# Designing a nanobody against a DUF3168 protein

The binder covers a patch of β-strands and neighbouring loops on a DUF3168 domain-containing protein from Selenomonadaceae. The strands present hydrophobic side chains alongside a histidine and an arginine. One loop carries a tryptophan, and another is acidic.

Target sequence: MSVLSEVYQSLKASADVTSLLAEGRKSIYHGWSKDAGSYPVLIYGIAADVPHITADNREVSHFVTIRIHIVTKNGAFTKLFHAVNAAMVNLGYMRKMCNEVNDDDLRIMICDYTISKKVEE

Starting nanobody: QVQLQESGGGLVQAGGSLRLSCAASGSTSSIKAMGWYRQAPGKEREQVAGINSSGMTMYADSVKGRFTISRDNDTVYLQMNSLKPEDTAVYYCAASFRFYFRRESDIDYWGQGTQVTVSS

In silico complex, binder last:
């Protein structure tokens, strides 16, 4: 199962996450969506994939960074942030940063989560 | 005060590839997202792909898995693989002050367009 699929399944499976989203699991998007009409929503994607450990001039593991946007109109992030954070920590991710930005009528929290993954053949 | 210059269009056979480039110049510090729209003859202009300053991307369903958007500073690229005749259109670079552009009214600057023609 791909990294993106694992993230989606974890977020979708969390009732604490989906109960806070405007349309439940349908409000979880890979990449931004022109179709989002109700908030809050989650948008996720890969922000980085870089070497971690090499052996014999060959990469054996890599850091993957997942970026999650928690997108609201009212800026009430606390419960959803904790739910998303718990789901990502349960997958083994470490949170690297979170900050807030505004985009017109949207209030957005951007959080990065990093994990070390083995390179598969 | 922002100029967008497209390049890389042309004629290609079905199944082929093209890479479009769009360089932004001028007062670019306020641009938060860039991307591509396309317009085929007799059709409405449609969104193809986008990338914002946080690296989050968007693709139209019709191009997912075939097209890849990327960014290097103020230049955005669209790698188009497995091209089909229905991809024939004028491709417009777009830039926005918004993090997400979801409709044409979100676009602050447009390029002149570059023709992509895919022959069978």
């Amino acid at each position: 199962m791909s990294v993106l699929s694992e993230v989606y399944q974890s977020l979708k499976a969390s009732a604490d996450v989906t109960s806070l989203l405007a349309e439940g699991r349908k409000s979880i998007y890979h990449g931004w969506s022109k179709d989002a009409g109700s908030y809050p929503v989650l948008i996720y994607g890969i922000a980085a994939d870089v070497p971690h450990i090499t052996a014999d001039n060959r990469e054996v593991s890599h850091f993957v960074t997942i970026r999650i946007h928690i997108v609201t109109k009212n800026g009430a992030f606390t419960k959803l942030f904790h739910a998303v954070n718990a789901a990502m920590v349960n997958l083994g991710y470490m949170r690297k940063m979170c900050n807030e930005v505004n985009d017109d009528d949207l209030r957005i929290m951007i959080c990065d989560y990093t994990i070390s993954k083995k390179v598969e053949e | 005060q922002v100029q967008l210059q497209e390049s890389g269009g042309g004629l290609v056979q079905a199944g082929g590839s093209l890479r479009l480039s769009c360089a932004a110049s001028g007062s670019t510090s306020s641009i938060k997202a860039m991307g591509w729209y396309r317009q085929a003859p007799g059709k409405e202009r449609e969104q193809v792909a986008g990338i914002n300053s946080s690296g989050m991307t968007m693709y139209a369903d019709s191009v997912k898995g075939r097209f890849t958007i990327s960014r290097d500073n103020d230049t955005v690229y669209l790698q188009m693989n497995s091209l089909k005749p229905e991809d024939t259109a004028v491709y417009y670079c777009a830039a926005s002050f918004r993090f997400y552009f979801r409709r044409e009214s979100d676009i602050d600057y447009w390029g002149q367009g570059t023709q992509v023609t895919v022959s069978s």

Numbering runs sequentially along each chain, not by an antibody scheme. All structures are predictions, and effects on binding are computed from them, not measured. Each step makes its swaps on the binder, starting from the best design so far.

## 1. N52V

Asn52, in CDR2, rests against the target's Trp32. The N52V variant is predicted to perform worse than the starting design. The model cannot place it reliably, so its contacts offer no explanation. Asn52 stays.

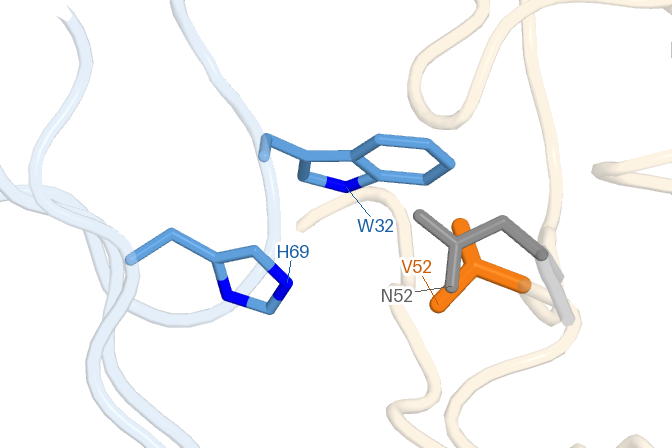
N52V near the target's Trp32 and His69, with the old side chain gray, the new one orange and target residues blue. Only one of the repeated predictions is pictured each time, with dashes for its possible hydrogen bonds; only those that persist from model to model count as bonds in the text.

## 2. K32L

Lys32, in CDR1, has no steady contact with the target. The predicted affinity of K32L comes out behind that of the starting design. Its binding geometry is uncertain, though a positive charge may be useful near the target's acidic loop. Lys32 stays.

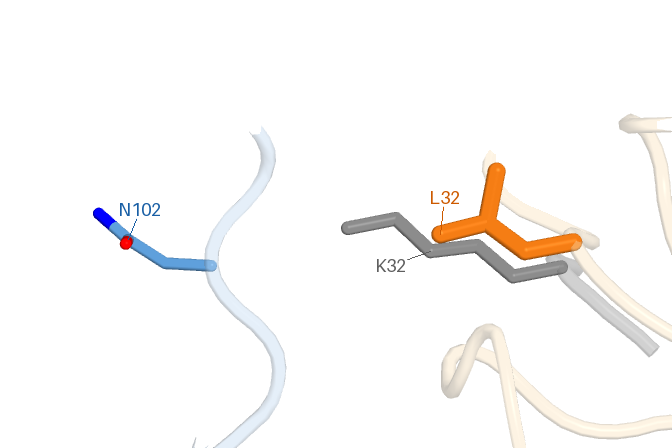
K32L beside the target's Asn102.

## 3. M56N and R98Y

Met56, in CDR2, touches the target's Gly31, Ile43, Tyr44, Arg67 and His69, while Arg98, in CDR3, forms a salt bridge with its Asp104. With both swaps, predicted affinity decreases, and no dependable arrangement emerges. Losing hydrophobic packing, the charge pair or both could be responsible. Neither swap is kept.

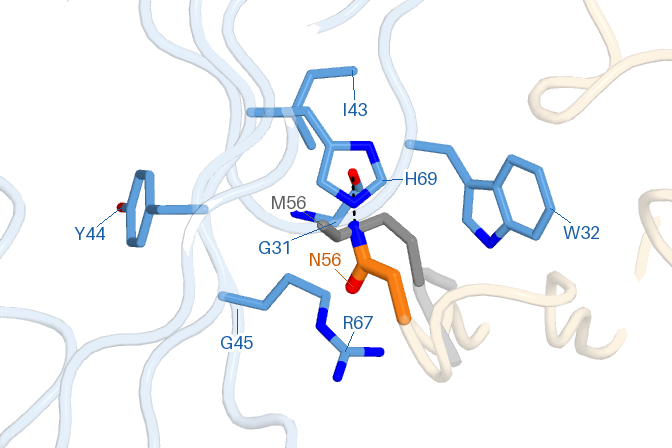
M56N among target residues including Gly31, Ile43 and His69.

## 4. S54Y and Y100W

Ser54, in CDR2, hydrogen-bonds to the target's His69 and, through backbone, Arg67. Tyr100, in CDR3, also bonds to His69 and lies against the target's Trp32, Ile43 and Ile108. With both swaps, the binder is expected to bind more loosely. Its placement is unclear, but either larger side chain might crowd the site. Both are dropped.

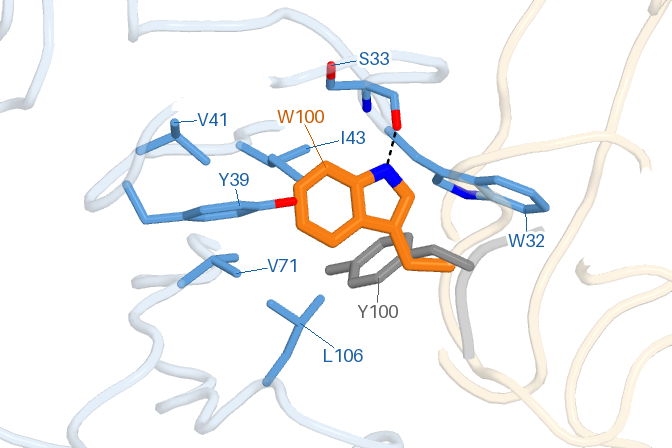
Y100W with target residues including Trp32, Ile43 and Val71.

## 5. F99M

Phe99, in CDR3, contacts the target's His69, Val101, Asp103 and Ile110, with a backbone hydrogen bond to Asp103. The F99M variant is predicted to perform better than the starting design and is carried forward.

Met99 touches only Asp103 and keeps that bond, while the binder's Lys32 gains a salt bridge to the same aspartate. A slimmer, flexible side chain may let this charge pair form.

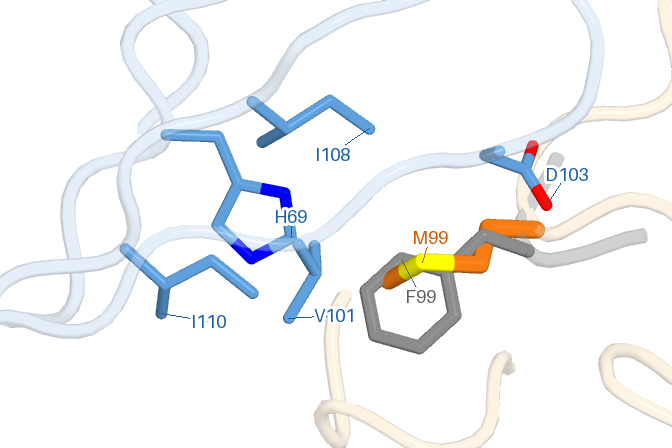
F99M near the target's His69, Val101, Asp103 and Ile110.

## 6. M56I and R103K

Met56 spans the target's Gly31 and nearby strands, whereas the binder's Arg103, in CDR3, has no regular partner. Set against the best design so far, the variant's computed affinity comes out ahead, and both swaps are kept.

Ile56 touches the target's Gly31 and His69, Lys103 remains unengaged, and the binder's Tyr100 now also reaches the target's Val71 and Leu106. A compact hydrophobic residue at 56 may help the tyrosine settle, although neither swap is tested alone.

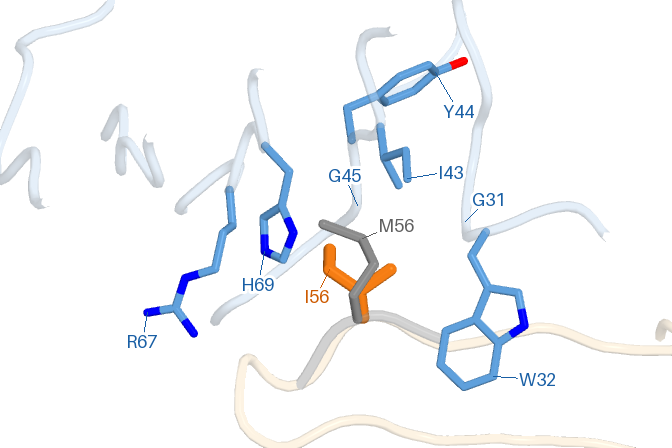
M56I among target residues including Gly31, Arg67 and His69.

## 7. Y100R and R102F

Tyr100 sits on the target's hydrophobic patch. Arg102, also in CDR3, leans on the target's Lys34 and hydrogen-bonds to its Ala36 backbone. With these swaps, predicted affinity falls sharply, and the model finds no reliable fit. Putting charge on a nonpolar surface and removing a hydrogen-bond donor are both plausible costs. The pair is discarded.

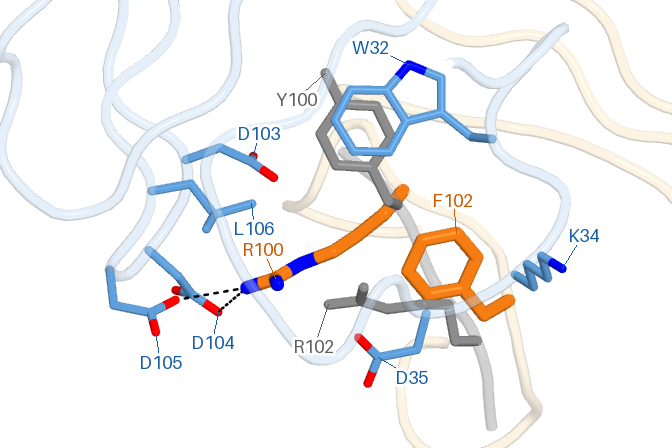
Y100R and R102F with target residues including Trp32, Lys34 and Leu106.

## 8. M58Y

Met58, in CDR2, lies against the target's Trp32. Once M58Y is made, the binder is expected to bind far more loosely. Its contacts are unresolved, but a rigid ring may fit poorly where methionine can bend around the tryptophan. Met58 stays.

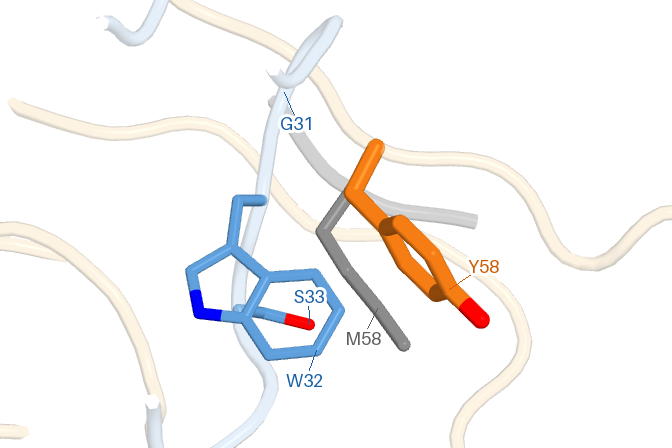
M58Y beside the target's Gly31, Trp32 and Ser33.

## 9. F97T

Phe97, in CDR3, only grazes the target's Asp103. The F97T variant is predicted to perform worse than the best design so far. Threonine brushes Asp103 too, but the binder's Tyr100 loses contact with the target's Val71. Phe97 may therefore support the shape of CDR3, and it is retained.

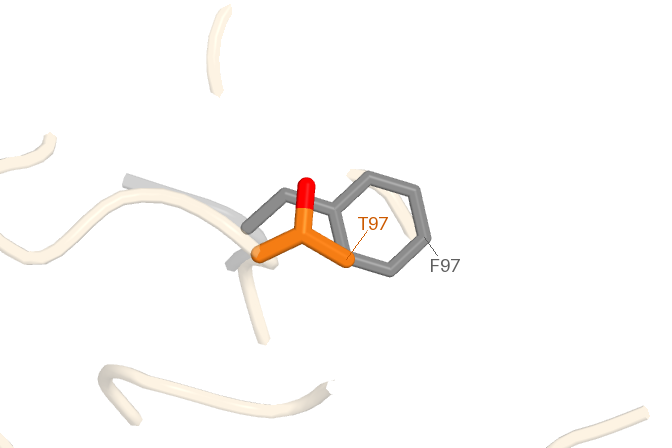
F97T, with no target residue close enough to draw.

## 10. D108K

The binder's Asp108, in CDR3, makes no lasting target contact. The modelled affinity of D108K comes out ahead of the best design so far, and the swap is carried forward.

Lys108 has no steady partner either, but the binder's Arg98 gains a salt bridge to the target's Asp103. Replacing negative charge with positive probably suits the acidic loop, even from a distance.

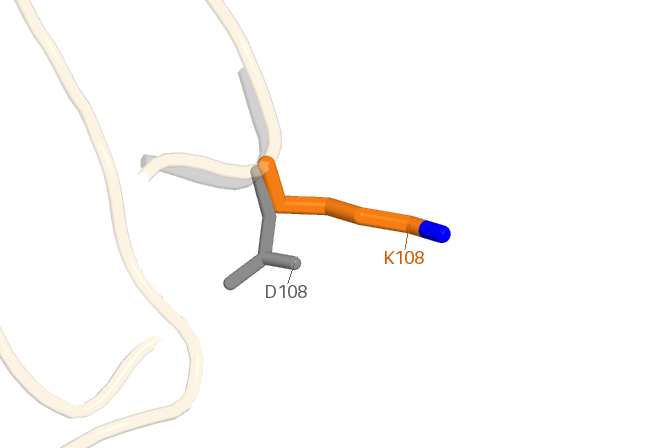
D108K, with no target residue near enough to show.

## 11. M58R and M99F

Met58 touches the target's Trp32, and Met99 its Asp103. With both swaps on the binder, predicted affinity drops steeply, leaving no trustworthy geometry. Restoring Phe99 undoes step 5, and arginine may pack less well at 58, but their effects cannot be separated. Both methionines stay.

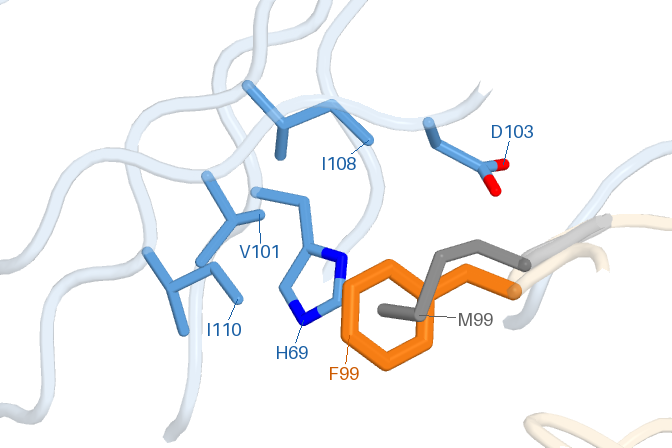
M99F near the target's His69, Asp103 and Ile110.

## 12. T57I

Thr57, in CDR2, shares a backbone-to-backbone hydrogen bond with the target's Trp32. With T57I in place, the binder is predicted to hold the target much more loosely. The bond survives, so the contacts do not explain the loss. Thr57 stays.

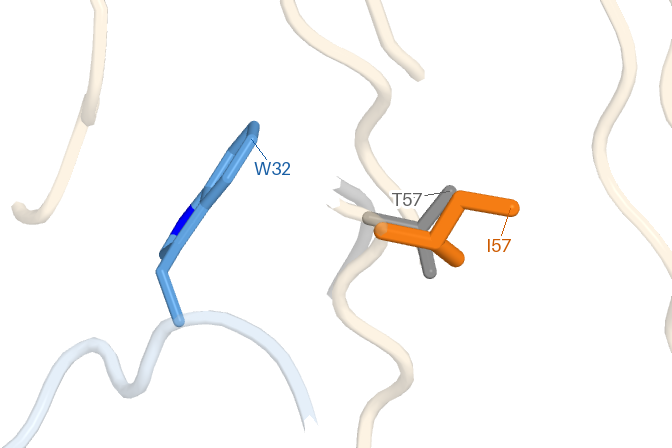
T57I beside the target's Trp32.

## 13. N52D and Y100V

Asn52 and Tyr100 both touch the target's Trp32, and the tyrosine also covers the strands. This variant is predicted to perform far worse than the best design so far, and it cannot be positioned with confidence. Valine probably leaves the hydrophobic patch underfilled, while aspartate may add an unfavorable charge. Neither is kept.

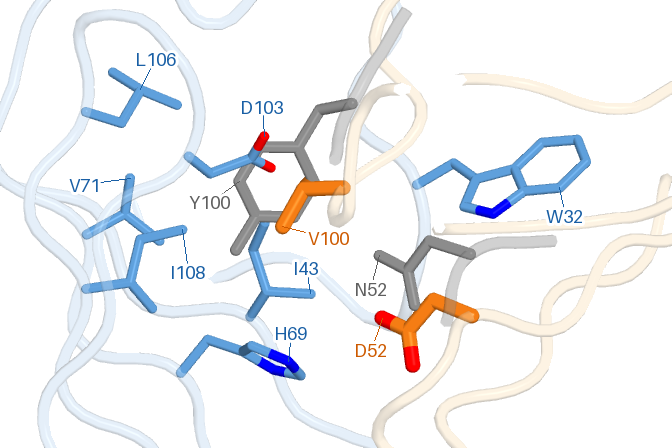
Y100V and N52D with target residues including Trp32, Ile43 and His69.

## 14. Y100F

Tyr100 contacts the target's Trp32, Ile43, Val71, Leu106 and Ile108, and both touches and hydrogen-bonds to His69. The computed affinity of Y100F comes out far behind the best design so far.

Phe100 keeps much of the packing but loses Val71, Leu106 and the hydrogen bond. The binder's Arg98 and Arg102 also lose their links to the target's Asp103 and Ala36, respectively. Only a hydroxyl has been removed, which suggests that it helps position the whole loop. Tyr100 stays.

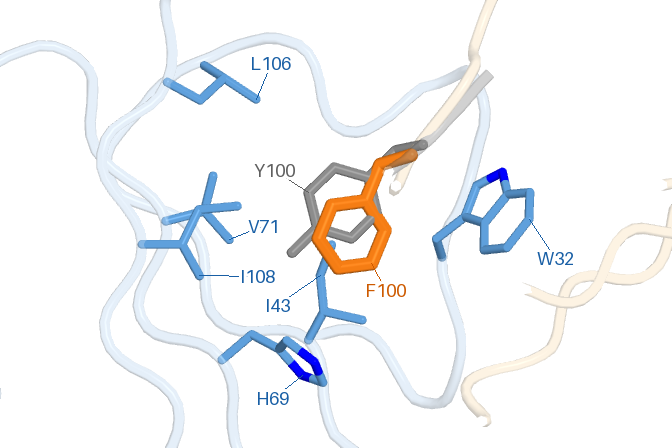
Y100F among the target's Trp32, Ile43, His69, Val71, Leu106 and Ile108.

## 15. M58L and M99F

Met58 rests on the target's Trp32, and Met99 on its Asp103. With these swaps, predicted affinity decreases greatly, and the binding arrangement is uncertain. Branched leucine may fit poorly, but as in step 11, the return of Phe99 could account for the loss. Both are dropped.

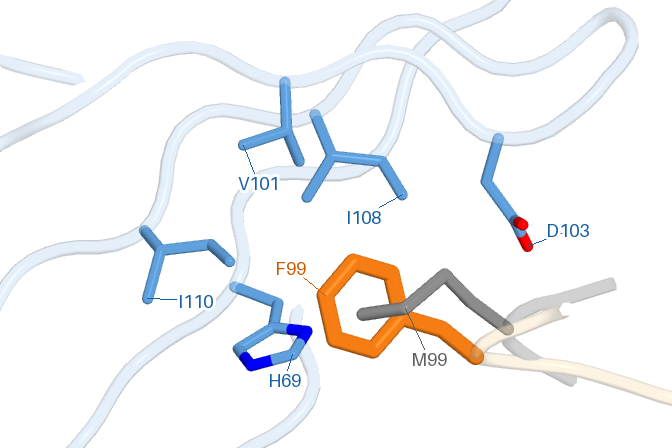
M99F with target residues including Val101, Asp103 and Ile108.

## 16. S54N

Ser54 hydrogen-bonds to the target's Arg67 and His69. Once S54N is made, the binder is expected to bind far more loosely.

Asn54 touches His69 but makes neither bond. The binder's Gln47 gains contact with the target's Lys34, while Tyr100 leaves the target's Val71, suggesting that the longer side chain shifts the binder. Ser54 stays.

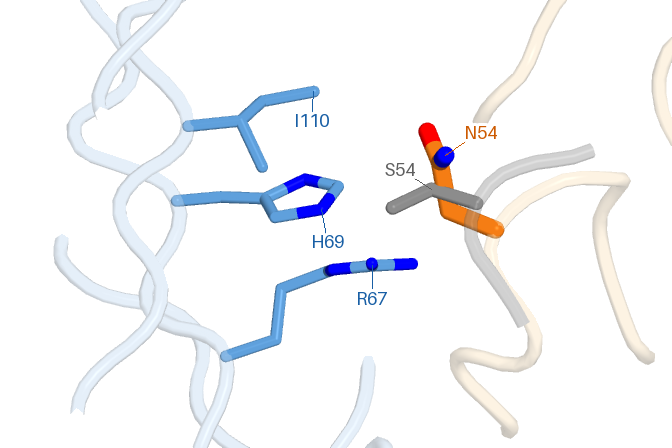
S54N beside the target's Arg67, His69 and Ile110.

## What this target wants

The best design overall carries M56I, F99M, R103K and D108K. It is predicted to bind far better than the start, with moderate confidence in the modelled interface.

Final sequence: QVQLQESGGGLVQAGGSLRLSCAASGSTSSIKAMGWYRQAPGKEREQVAGINSSGITMYADSVKGRFTISRDNDTVYLQMNSLKPEDTAVYYCAASFRMYFRKESDIKYWGQGTQVTVSS

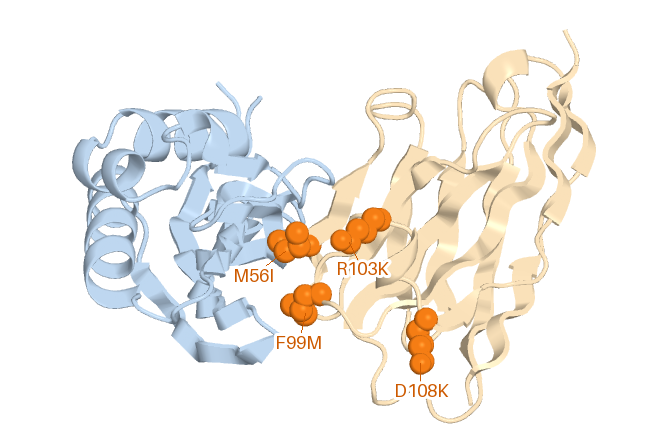
The final complex, with the target pale blue, the binder pale orange and the changed side chains as orange spheres.

The predictions favor tyrosine at binder position 100, with its ring on the hydrophobic strands and its hydroxyl available to the target's His69. In CDR2, they favor a small serine at 54 and a hydrophobic residue at 56. The target's Trp32 is held by packing from the binder's Asn52, Met58 and Phe101, and by backbone bonds from Thr57 and Phe101. Beside it, the binder's Arg102 engages the target's Lys34 and Ala36.

Toward the target's Asp103, Asp104 and Asp105, the predictions favor positive charge on the binder: Lys32 and Arg98 in direct contact, and Lys108 farther away. Flexible methionine is preferred to phenylalanine at 99.

The models argue against removing the Tyr100 hydroxyl, enlarging Ser54, putting a tyrosine ring at 58, or trading Lys32, Asn52 or Thr57 for branched hydrophobic residues. They also favor keeping Phe97, although it scarcely meets the target.